Antibody Fv design against a MarR family regulator

The target is a DNA-binding transcriptional regulator of the MarR family from Micrococcales, possibly a single domain of the protein. Its site is a mostly helical surface that mixes acidic, hydrophobic and basic side chains and includes a short loop.

Target sequence: MAANRPIGFWLRLVDGLINEQFDATVEEHGVTRRQWQIMNVLAEAPATAAELNESLKPFFTQTAEESSAEHLDELLESNWITDDDGKYSLTELGRKSLTLLGDVVDRNRKQVTEGVSDREYEATLDVLQRMARNLGWEG

Starting Fv: VH: EVQLQQSGPELVKPGASVKVSCKASGYTFTDGIIYWVKQNHGESLEWIAYIVPESGSSFYNQKFQGKATVTLDKSSSTAFMHLNSLTSEDSAVYYCARSQFLLGFWGQGTLVTVSA VL: QAVVTQESALTTSPGETVTLTCRSSTGRSISRYAVNWVQEKPDHLFSGLIGVRNKRNPGVPARFSGSLTGDKAVLTITGAQTEDEAIYFCALNHRFQWVFGGGTKLTVL

Predicted starting complex, target first:
Amino acid sequence: MAANRPIGFWLRLVDGLINEQFDATVEEHGVTRRQWQIMNVLAEAPATAAELNESLKPFFTQTAEESSAEHLDELLESNWITDDDGKYSLTELGRKSLTLLGDVVDRNRKQVTEGVSDREYEATLDVLQRMARNLGWEG
Amino acid sequence: EVQLQQSGPELVKPGASVKVSCKASGYTFTDGIIYWVKQNHGESLEWIAYIVPESGSSFYNQKFQGKATVTLDKSSSTAFMHLNSLTSEDSAVYYCARSQFLLGFWGQGTLVTVSA
Amino acid sequence: QAVVTQESALTTSPGETVTLTCRSSTGRSISRYAVNWVQEKPDHLFSGLIGVRNKRNPGVPARFSGSLTGDKAVLTITGAQTEDEAIYFCALNHRFQWVFGGGTKLTVL
């Protein structure tokens, strides 16, 4: 049945596999996707739990409220963040760790295009962007 | 096939330095993280550091901060670990290992002996 | 600071199923760690067996499998062979920091 699948099937499959690889990449270092998200928000500015919740709301599932507290506790235990009277900030160790994790994520992302020429990749992006514009994207 | 070939054994005096090499072959060098691990005589393993070959970014076990420095040379597909100010407690077998989601491939080990 | 506990030694026979266990002292579910299993054969021959999401390293025989059960990680060897006589290390990664267990010496008689 896979031989005649439409483009929407392939888009969903490739996107799902990319997300699985991302999760596995951060998990290799004992870090959750939510912790990655929290640290990236804190890299911009210190934030309260409420501000983190608002910034991360687009990524929430039905369990988001309970899972954030445990993730924050773990980041505090590792000294990657500090809690100053309810305001969280990255430590120097947290910033270094986020940078290193970013490098690891970027390395693994390049593996997605192994065996795909730059020309093929650029053509694929152009085709997808044209399809998105046909469907109403203003980019 | 993936291979990690380490430099030969070192016998050195206290206070000296040593540089262990780890030459990778059988894969694209920038595709794997290189870990360094210490095995003390008859004891468990300790991780020392790792380095991301593409960016050169590294992360150190606090215990080895200041003791070990990891570097690499992309053109020769070789990673290096420099140990300074050696003492008898540094006598061990040192390994490099390649990871892509797991510590799958290890070098053969480099015995470092520090003897007065 | 986690302490990783493994059985010090186990004995099995060819063809038997044997399980090796790995626990962390933190009380946290083992699923919060990146669990790796590493084999040391004679003459310091190390190789990775099982990694993140219990994925086998390419070339590792199918008789090796990993699982997570409650507060422990389990390595199972289904139909052990004499060549499986080795020391098996559990390694946990927590925020770029590895903690190795003391290793389990498996004897196959």
């Amino acid at each position: 049945m896979a031989a005649n699948r439409p483009i929407g099937f392939w888009l969903r499959l490739v996107d799902g596999l990319i997300n699985e690889q991302f999760d596995a990449t951060v998990e290799e270092h004992g870090v959750t996707r939510r912790q990655w998200q929290i640290m990236n928000v804190l890299a911009e500015a210190p934030a309260t739990a409420a501000e983190l919740n608002e910034s991360l709301k687009p990524f929430f599932t039905q369990t988001a409220e309970e899972s954030s507290a445990e993730h924050l506790d773990e980041l505090l235990e590792s000294n990657w963040i500090t809690d100053d009277d309810g305001k969280y900030s990255l430590t120097e160790l947290g910033r270094k760790s986020l940078t290193l994790l970013g490098d690891v994520v970027d390395r693994n992302r390049k593996q997605v295009t192994e065996g795909v020429s730059d020309r093929e990749y650029e053509a694929t992006l152009d085709v997808l962007q044209r399809m998105a514009r046909n469907l109403g994207w203003e980019g | 096939e993936v291979q990690l070939q380490q430099s030969g054994p070192e016998l050195v005096k206290p206070g000296a330095s040593v540089k262990v090499s780890c030459k990778a072959s059988g894969y694209t060098f920038t595709d794997g993280i290189i870990y360094w691990v210490k095995q003390n005589h008859g004891e468990s393993l300790e991780w020392i550091a790792y380095i991301v070959p593409e960016s050169g970014s590294s992360f150190y076990n606090q215990k080895f901060q200041g003791k070990a420095t990891v570097t690499l040379d992309k053109s020769s597909s070789t990673a290096f670990m420099h140990l300074n100010s050696l003492t008898s407690e540094d006598s061990a077998v040192y390994y490099c290992a390649r990871s892509q989601f797991l510590l799958g491939f290890w070098g053969q080990g480099t015995l470092v002996t520090v003897s007065a | 600071q986690a302490v990783v506990t493994q059985e010090s030694a186990l004995t099995t026979s060819p063809g038997e199923t044997v399980t090796l266990t790995c626990r962390s002292s933190t009380g946290r579910s083992i699923s919060r760690y990146a669990v790796n299993w590493v084999q040391e054969k004679p003459d310091h021959l190390f190789s990775g067996l099982i990694g993140v999401r219990n994925k086998r390293n390419p070339g590792v025989p199918a008789r090796f499998s990993g699982s997570l059960t409650g507060d422990k990680a389990v390595l199972t060897i289904t139909g052990a062979q004499t060549e499986d006589e080795a020391i098996y290390f559990c390694a946990l990664n927590h925020r770029f920091q590895w903690v190795f267990g003391g290793g389990t010496k498996l004897t196959v008689l």

All structures and binding outcomes here are model predictions, with nothing measured at the bench. Numbering runs sequentially along each chain and follows no antibody scheme. Binder residues are marked VH or VL, and unmarked residues belong to the target. Each design is built on and compared with the reference, the best design so far, beginning with the starting Fv.

In the starting model, the VL loops face the acidic E27, E28, E74 and E77, while VL F96 nestles among H29, W80, L100 and L101. The VH loops reach toward D103 and R107.

1. VH G32W/VL N93Y is predicted to be detrimental to binding. VH G32 only grazes R107, and the tryptophan finds no lasting partner. VL N93 rests against H29; the tyrosine adds a hydrogen bond there and touches E28. Elsewhere, the VL R28 salt bridge to E74 and the VH I33 contact with V104 disappear. The added bulk may displace neighbouring loops, but neither swap can be singled out.

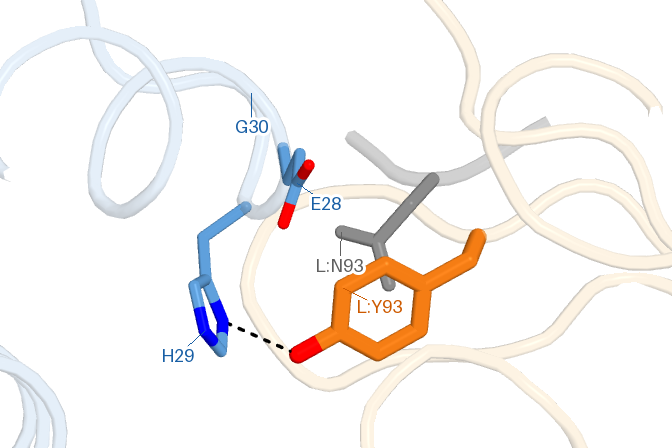
VL N93Y beside E28, H29 and G30, with the old side chain gray, the new one orange and target residues blue. Each close-up shows one of several predicted models, with close polar atoms joined by dashes; the text follows the consensus of the predictions, so the two can differ.

2. When VL R32H/N93L is introduced, the predicted complex is far weaker. The swaps remove the arginine that pairs with E74 and the polar amide next to H29. The Fv can no longer be placed reliably, so the new contacts are unknown. Losing a positive charge beside an acidic patch is a plausible contributor.

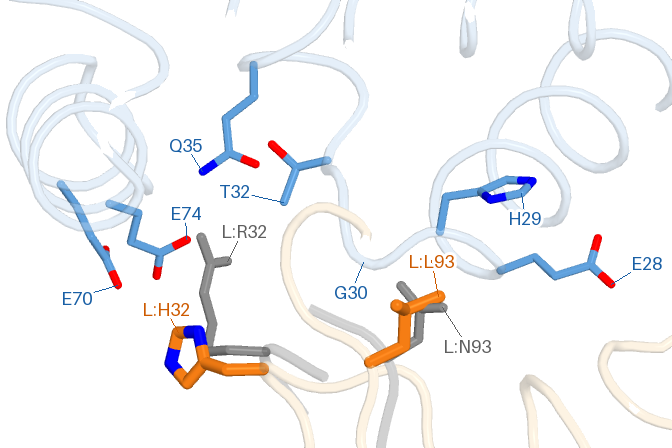
VL R32H/N93L with E28, H29, G30, T32, Q35, E70 and E74.

3. Following VH I33D/S57N, the Fv is expected to bind more tightly. VH D33 trades a hydrophobic contact with V104 for a salt bridge to R107, which loses its hydrogen bond to the VH D31 backbone. VH N57 keeps the serine's hydrogen bond to D103. The new charge pair is an attractive explanation, though the swaps are not separated. Both carry forward in the new reference.

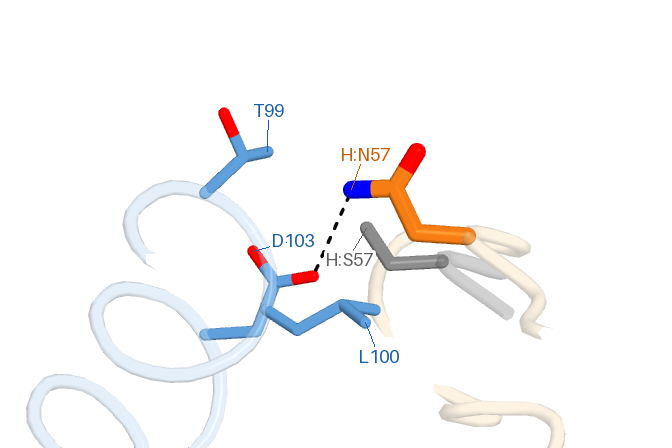
VH S57N near T99, L100 and D103.

4. Put simply, VH Y50H leaves predicted binding about where it was. The tyrosine leans on H29, whereas the smaller histidine makes no persistent contact with the target. That ring contact appears dispensable, and the reference stays.

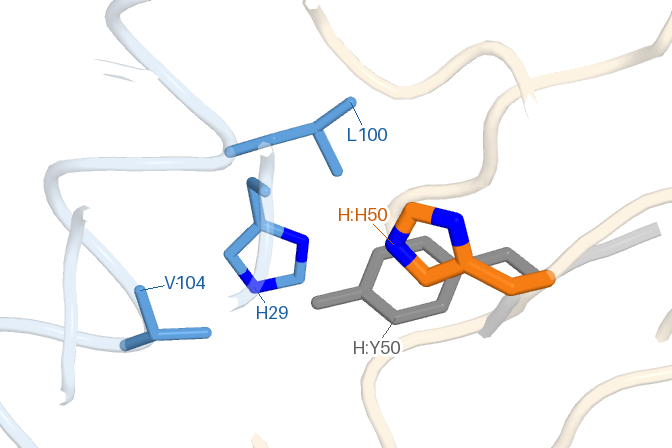
VH Y50H with H29, L100 and V104.

5. Against the reference, the modelled binding of VL H94Q is about equivalent. Histidine and glutamine alike only brush H29 and G30, so exchanging these polar side chains probably changes little. The swap is not kept.

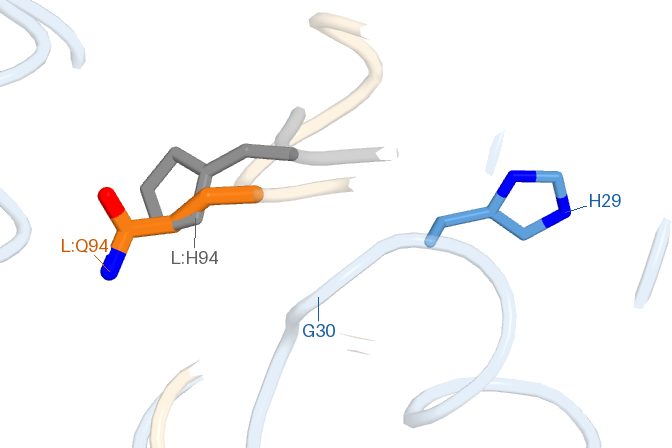
VL H94Q next to H29 and G30.

6. The predicted effect of VH S99D is weaker binding. The serine hydroxyl hydrogen-bonds to E28, while aspartate puts a negative charge beside that carboxylate. Repulsion in place of a hydrogen bond probably explains the loss. The VL R53 salt bridge to D23 also goes.

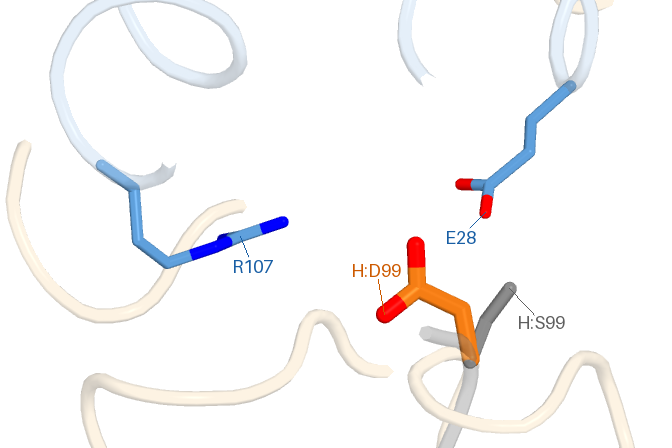
VH S99D with E28 and R107.

7. For VH N57L, the computed verdict is detrimental. Leucine lies against T99 and L100 but cannot donate the hydrogen bond that asparagine gives D103. The extra hydrophobic contact seems a poor trade for a polar partner to this aspartate.

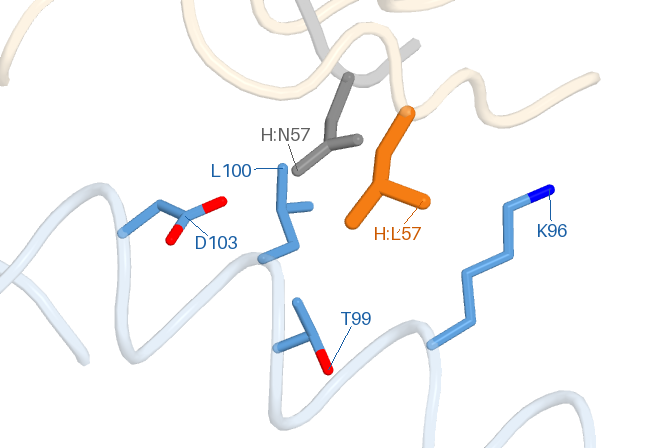
VH N57L among K96, T99, L100 and D103.

8. With VH S58T introduced, the modelled complex is tighter. The serine makes only glancing contact with K96 and L100, whereas the threonine residue hydrogen-bonds to K96 through its backbone. The branched side chain may help by settling the local chain conformation. This design becomes the reference.

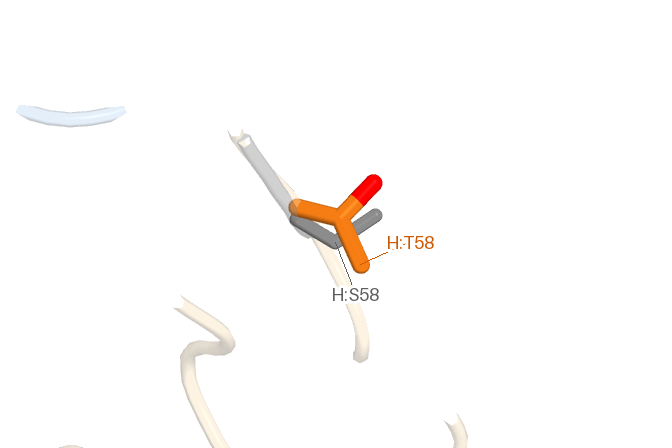
VH S58T, with no target residue near enough to be drawn.

9. After VH T30L/D31Y, the Fv is expected to bind about as tightly as the reference. VH position 30 skims R107 before and after. VH Y31 goes from the aspartate's marginal contacts to lying along R107, Q111 and E114, with a backbone hydrogen bond to R107. The contacts do not explain why this brings no gain. Neither swap is kept.

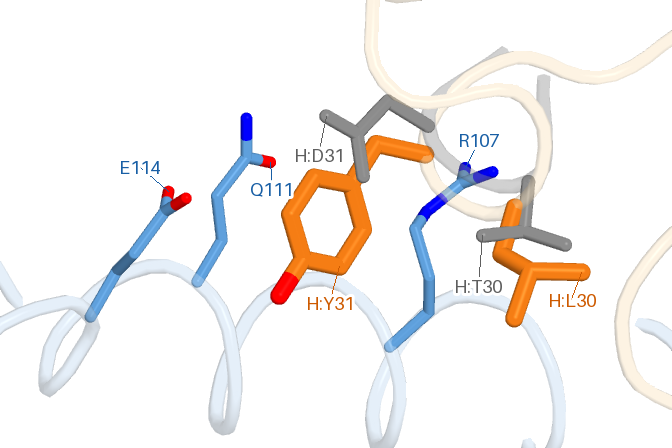
VH T30L/D31Y alongside R107, Q111 and E114.

10. In short, VL H94Y/R95L is predicted to hold the target much as before. VL Y94 rests on E74, which the histidine only grazes. VL L95 gives up the arginine's salt bridge to E74 and hydrogen bonds to Q35 and S78, but retains the backbone bond to H29 and sits against V31 and W80. VL R32 picks up Q35. These gains may offset the losses, and the reference is unchanged.

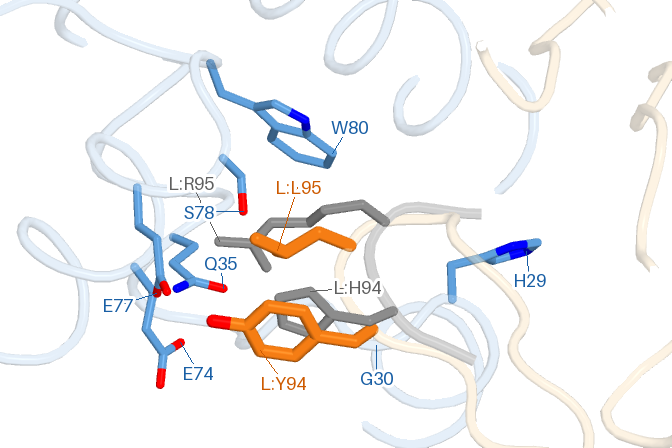
VL H94Y/R95L with H29, G30, Q35, E74, E77, S78 and W80.

11. Compared with the reference, VH V52Y/VL F96Y is modelled as a worse binder. VH Y52 extends the valine's D103 contact to V104 and R107 and hydrogen-bonds to the D103 backbone. VL Y96 stays among H29, W80, L100 and L101, adding a hydrogen bond to the L101 backbone. These richer contacts do not account for the loss; crowding or the cost of burying a hydroxyl might.

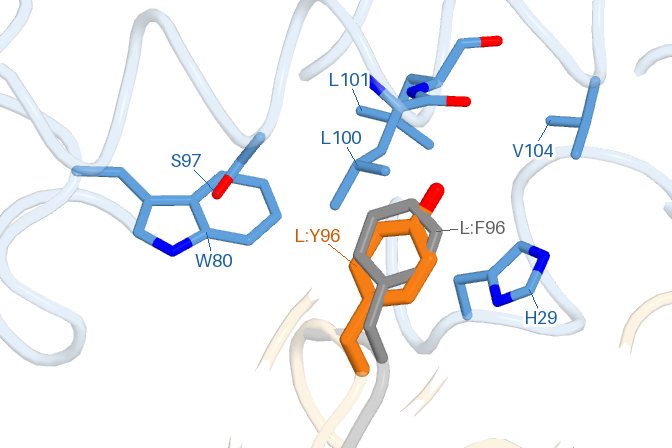
VL F96Y among H29, W80, S97, L100, L101 and V104.

12. VL R95H is predicted to strengthen binding. Histidine gives up the salt bridge to E74 but keeps the backbone bond to H29 and the hydrogen bonds to Q35 and S78. It fits against V31, E74, L75, S78 and W80, and VL H94 now hydrogen-bonds to E74. A compact polar ring seems to serve both the polar and hydrophobic parts of this pocket. This is the new reference.

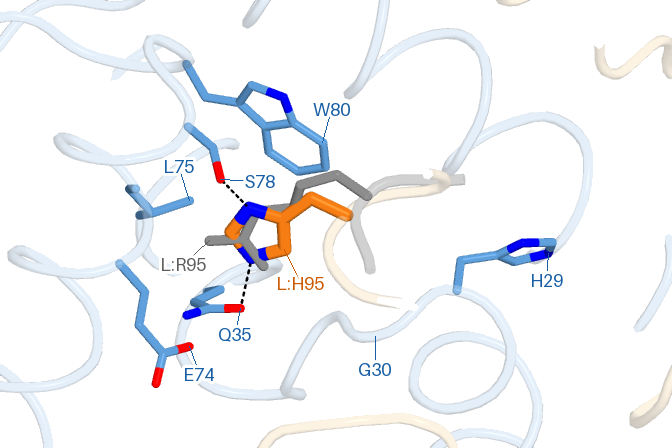
VL R95H with H29, G30, Q35, E74, L75, S78 and W80.

13. VH Y35D/VL R32Q comes out as detrimental in the prediction. VH Y35 has only a faint contact with H29, and the aspartate has no stable one. VL R32 forms salt bridges to E70 and E74 and a hydrogen bond to H71, while glutamine only hydrogen-bonds to E74. The hydrogen bonds from VH S99 and VH Q100 to E28 also vanish. Making the Fv more negative probably suits this acidic surface poorly, though either swap could be responsible.

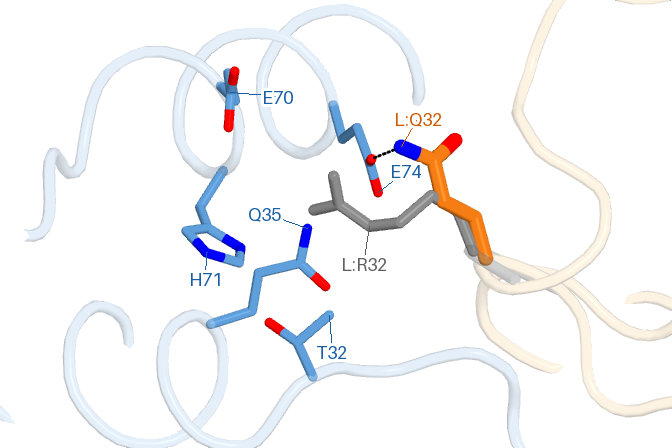
VL R32Q near T32, Q35, E70, H71 and E74.

14. Introducing VH N57F gives a weaker computed complex. The ring lies against L100, but D103 loses its hydrogen bonds from both this position and VH S55. As with leucine, hydrophobic contact apparently cannot replace a hydrogen bond donor here.

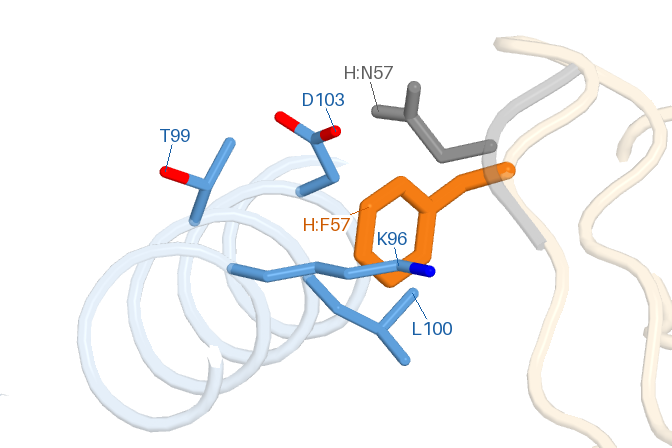
VH N57F beside K96, T99, L100 and D103.

15. Following VH Y50L, the Fv should bind about as well as the reference, according to the model. The tyrosine touches H29 and L100 in this reference, and leucine holds on to neither. Together with the histidine result, this suggests a tolerant position. The tyrosine stays.

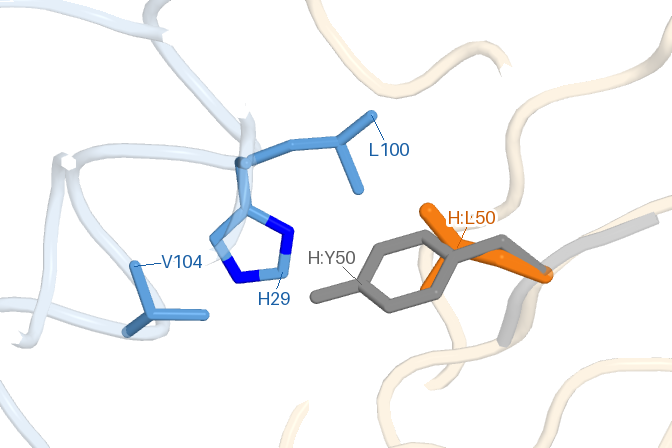
VH Y50L with H29, L100 and V104.

16. Simply put, VH D33Y loosens the predicted hold on the target. Tyrosine reaches H29 and V104 and hydrogen-bonds to the L100 backbone, but the salt bridge to R107 is gone. So are the VH Y50 contacts and the VH S99 bond to E28. A small acid seems to suit this spot better than a bulky ring, supporting a role for VH D33 in design 3.

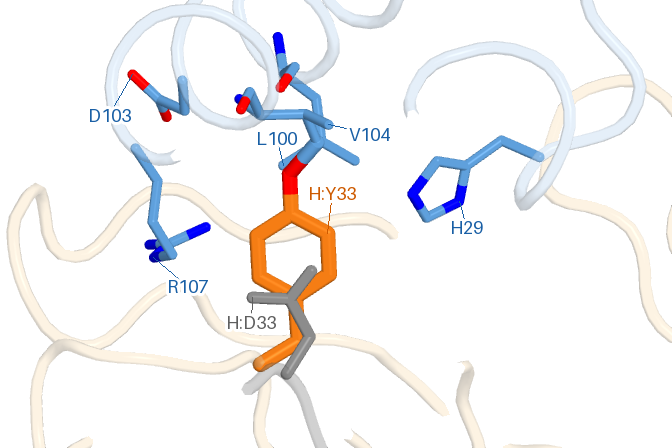
VH D33Y with H29, L100, D103, V104 and R107.

17. Set against the reference, VH Y50T/VL F96Y has worse predicted binding. Threonine drops the contacts with H29 and L100, and VL Y96 again adds a hydrogen bond to the L101 backbone. Since other replacements of VH Y50 are tolerated and design 11 shares VL F96Y, suspicion falls on the added hydroxyl in that largely hydrophobic pocket. Neither swap is tested alone, however.

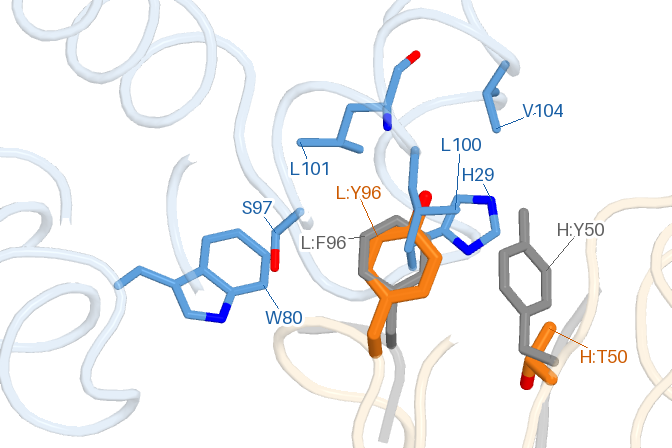
VH Y50T/VL F96Y with H29, W80, S97, L100, L101 and V104.

The best design overall is design 12, which carries VH I33D/S57N/S58T and VL R95H. It is predicted to bind far better than the starting Fv, and its interface is modelled with confidence.

Final Fv: VH: EVQLQQSGPELVKPGASVKVSCKASGYTFTDGDIYWVKQNHGESLEWIAYIVPESGNTFYNQKFQGKATVTLDKSSSTAFMHLNSLTSEDSAVYYCARSQFLLGFWGQGTLVTVSA VL: QAVVTQESALTTSPGETVTLTCRSSTGRSISRYAVNWVQEKPDHLFSGLIGVRNKRNPGVPARFSGSLTGDKAVLTITGAQTEDEAIYFCALNHHFQWVFGGGTKLTVL

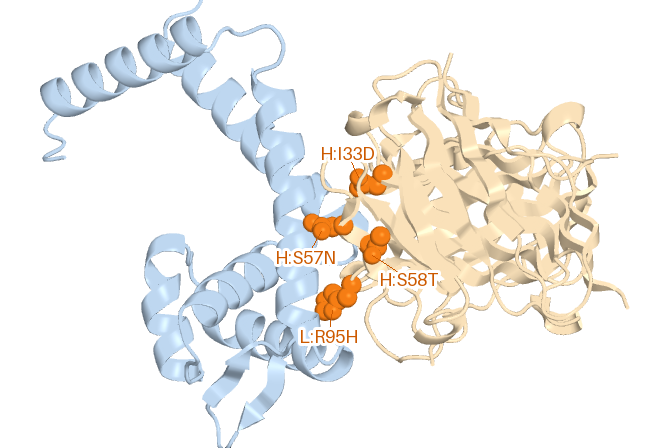
The final complex, with the target pale blue, the binder pale orange and side chains that differ from the start as orange spheres.

For this target, the predictions favor a ring at each of two central positions: histidine at VL 95, between Q35, S78 and W80, and phenylalanine at VL 96, against H29, W80, L100 and L101. Both residues also bond to the H29 backbone. Around them, the favored design matches charges, with VH D33 facing R107, VL R28 and VL R32 facing the E70, E74 and E77 patch, and VL R53 facing D23 and E27. The predictions also favor small hydrogen bond donors at VH 57 for D103 and VH 99 for E28, and threonine at VH 58 near K96.

They disfavor an acid beside E28, hydrophobic side chains at VH 57 and tyrosine at VH 33. Removing VL R32 and placing tyrosine at VL 96 also look unfavorable, although that evidence comes only from paired swaps. VH 30, VH 31, VH 50 and VL 94 accept some changes without predicted gain, and extra contacts alone are a poor guide to improvement.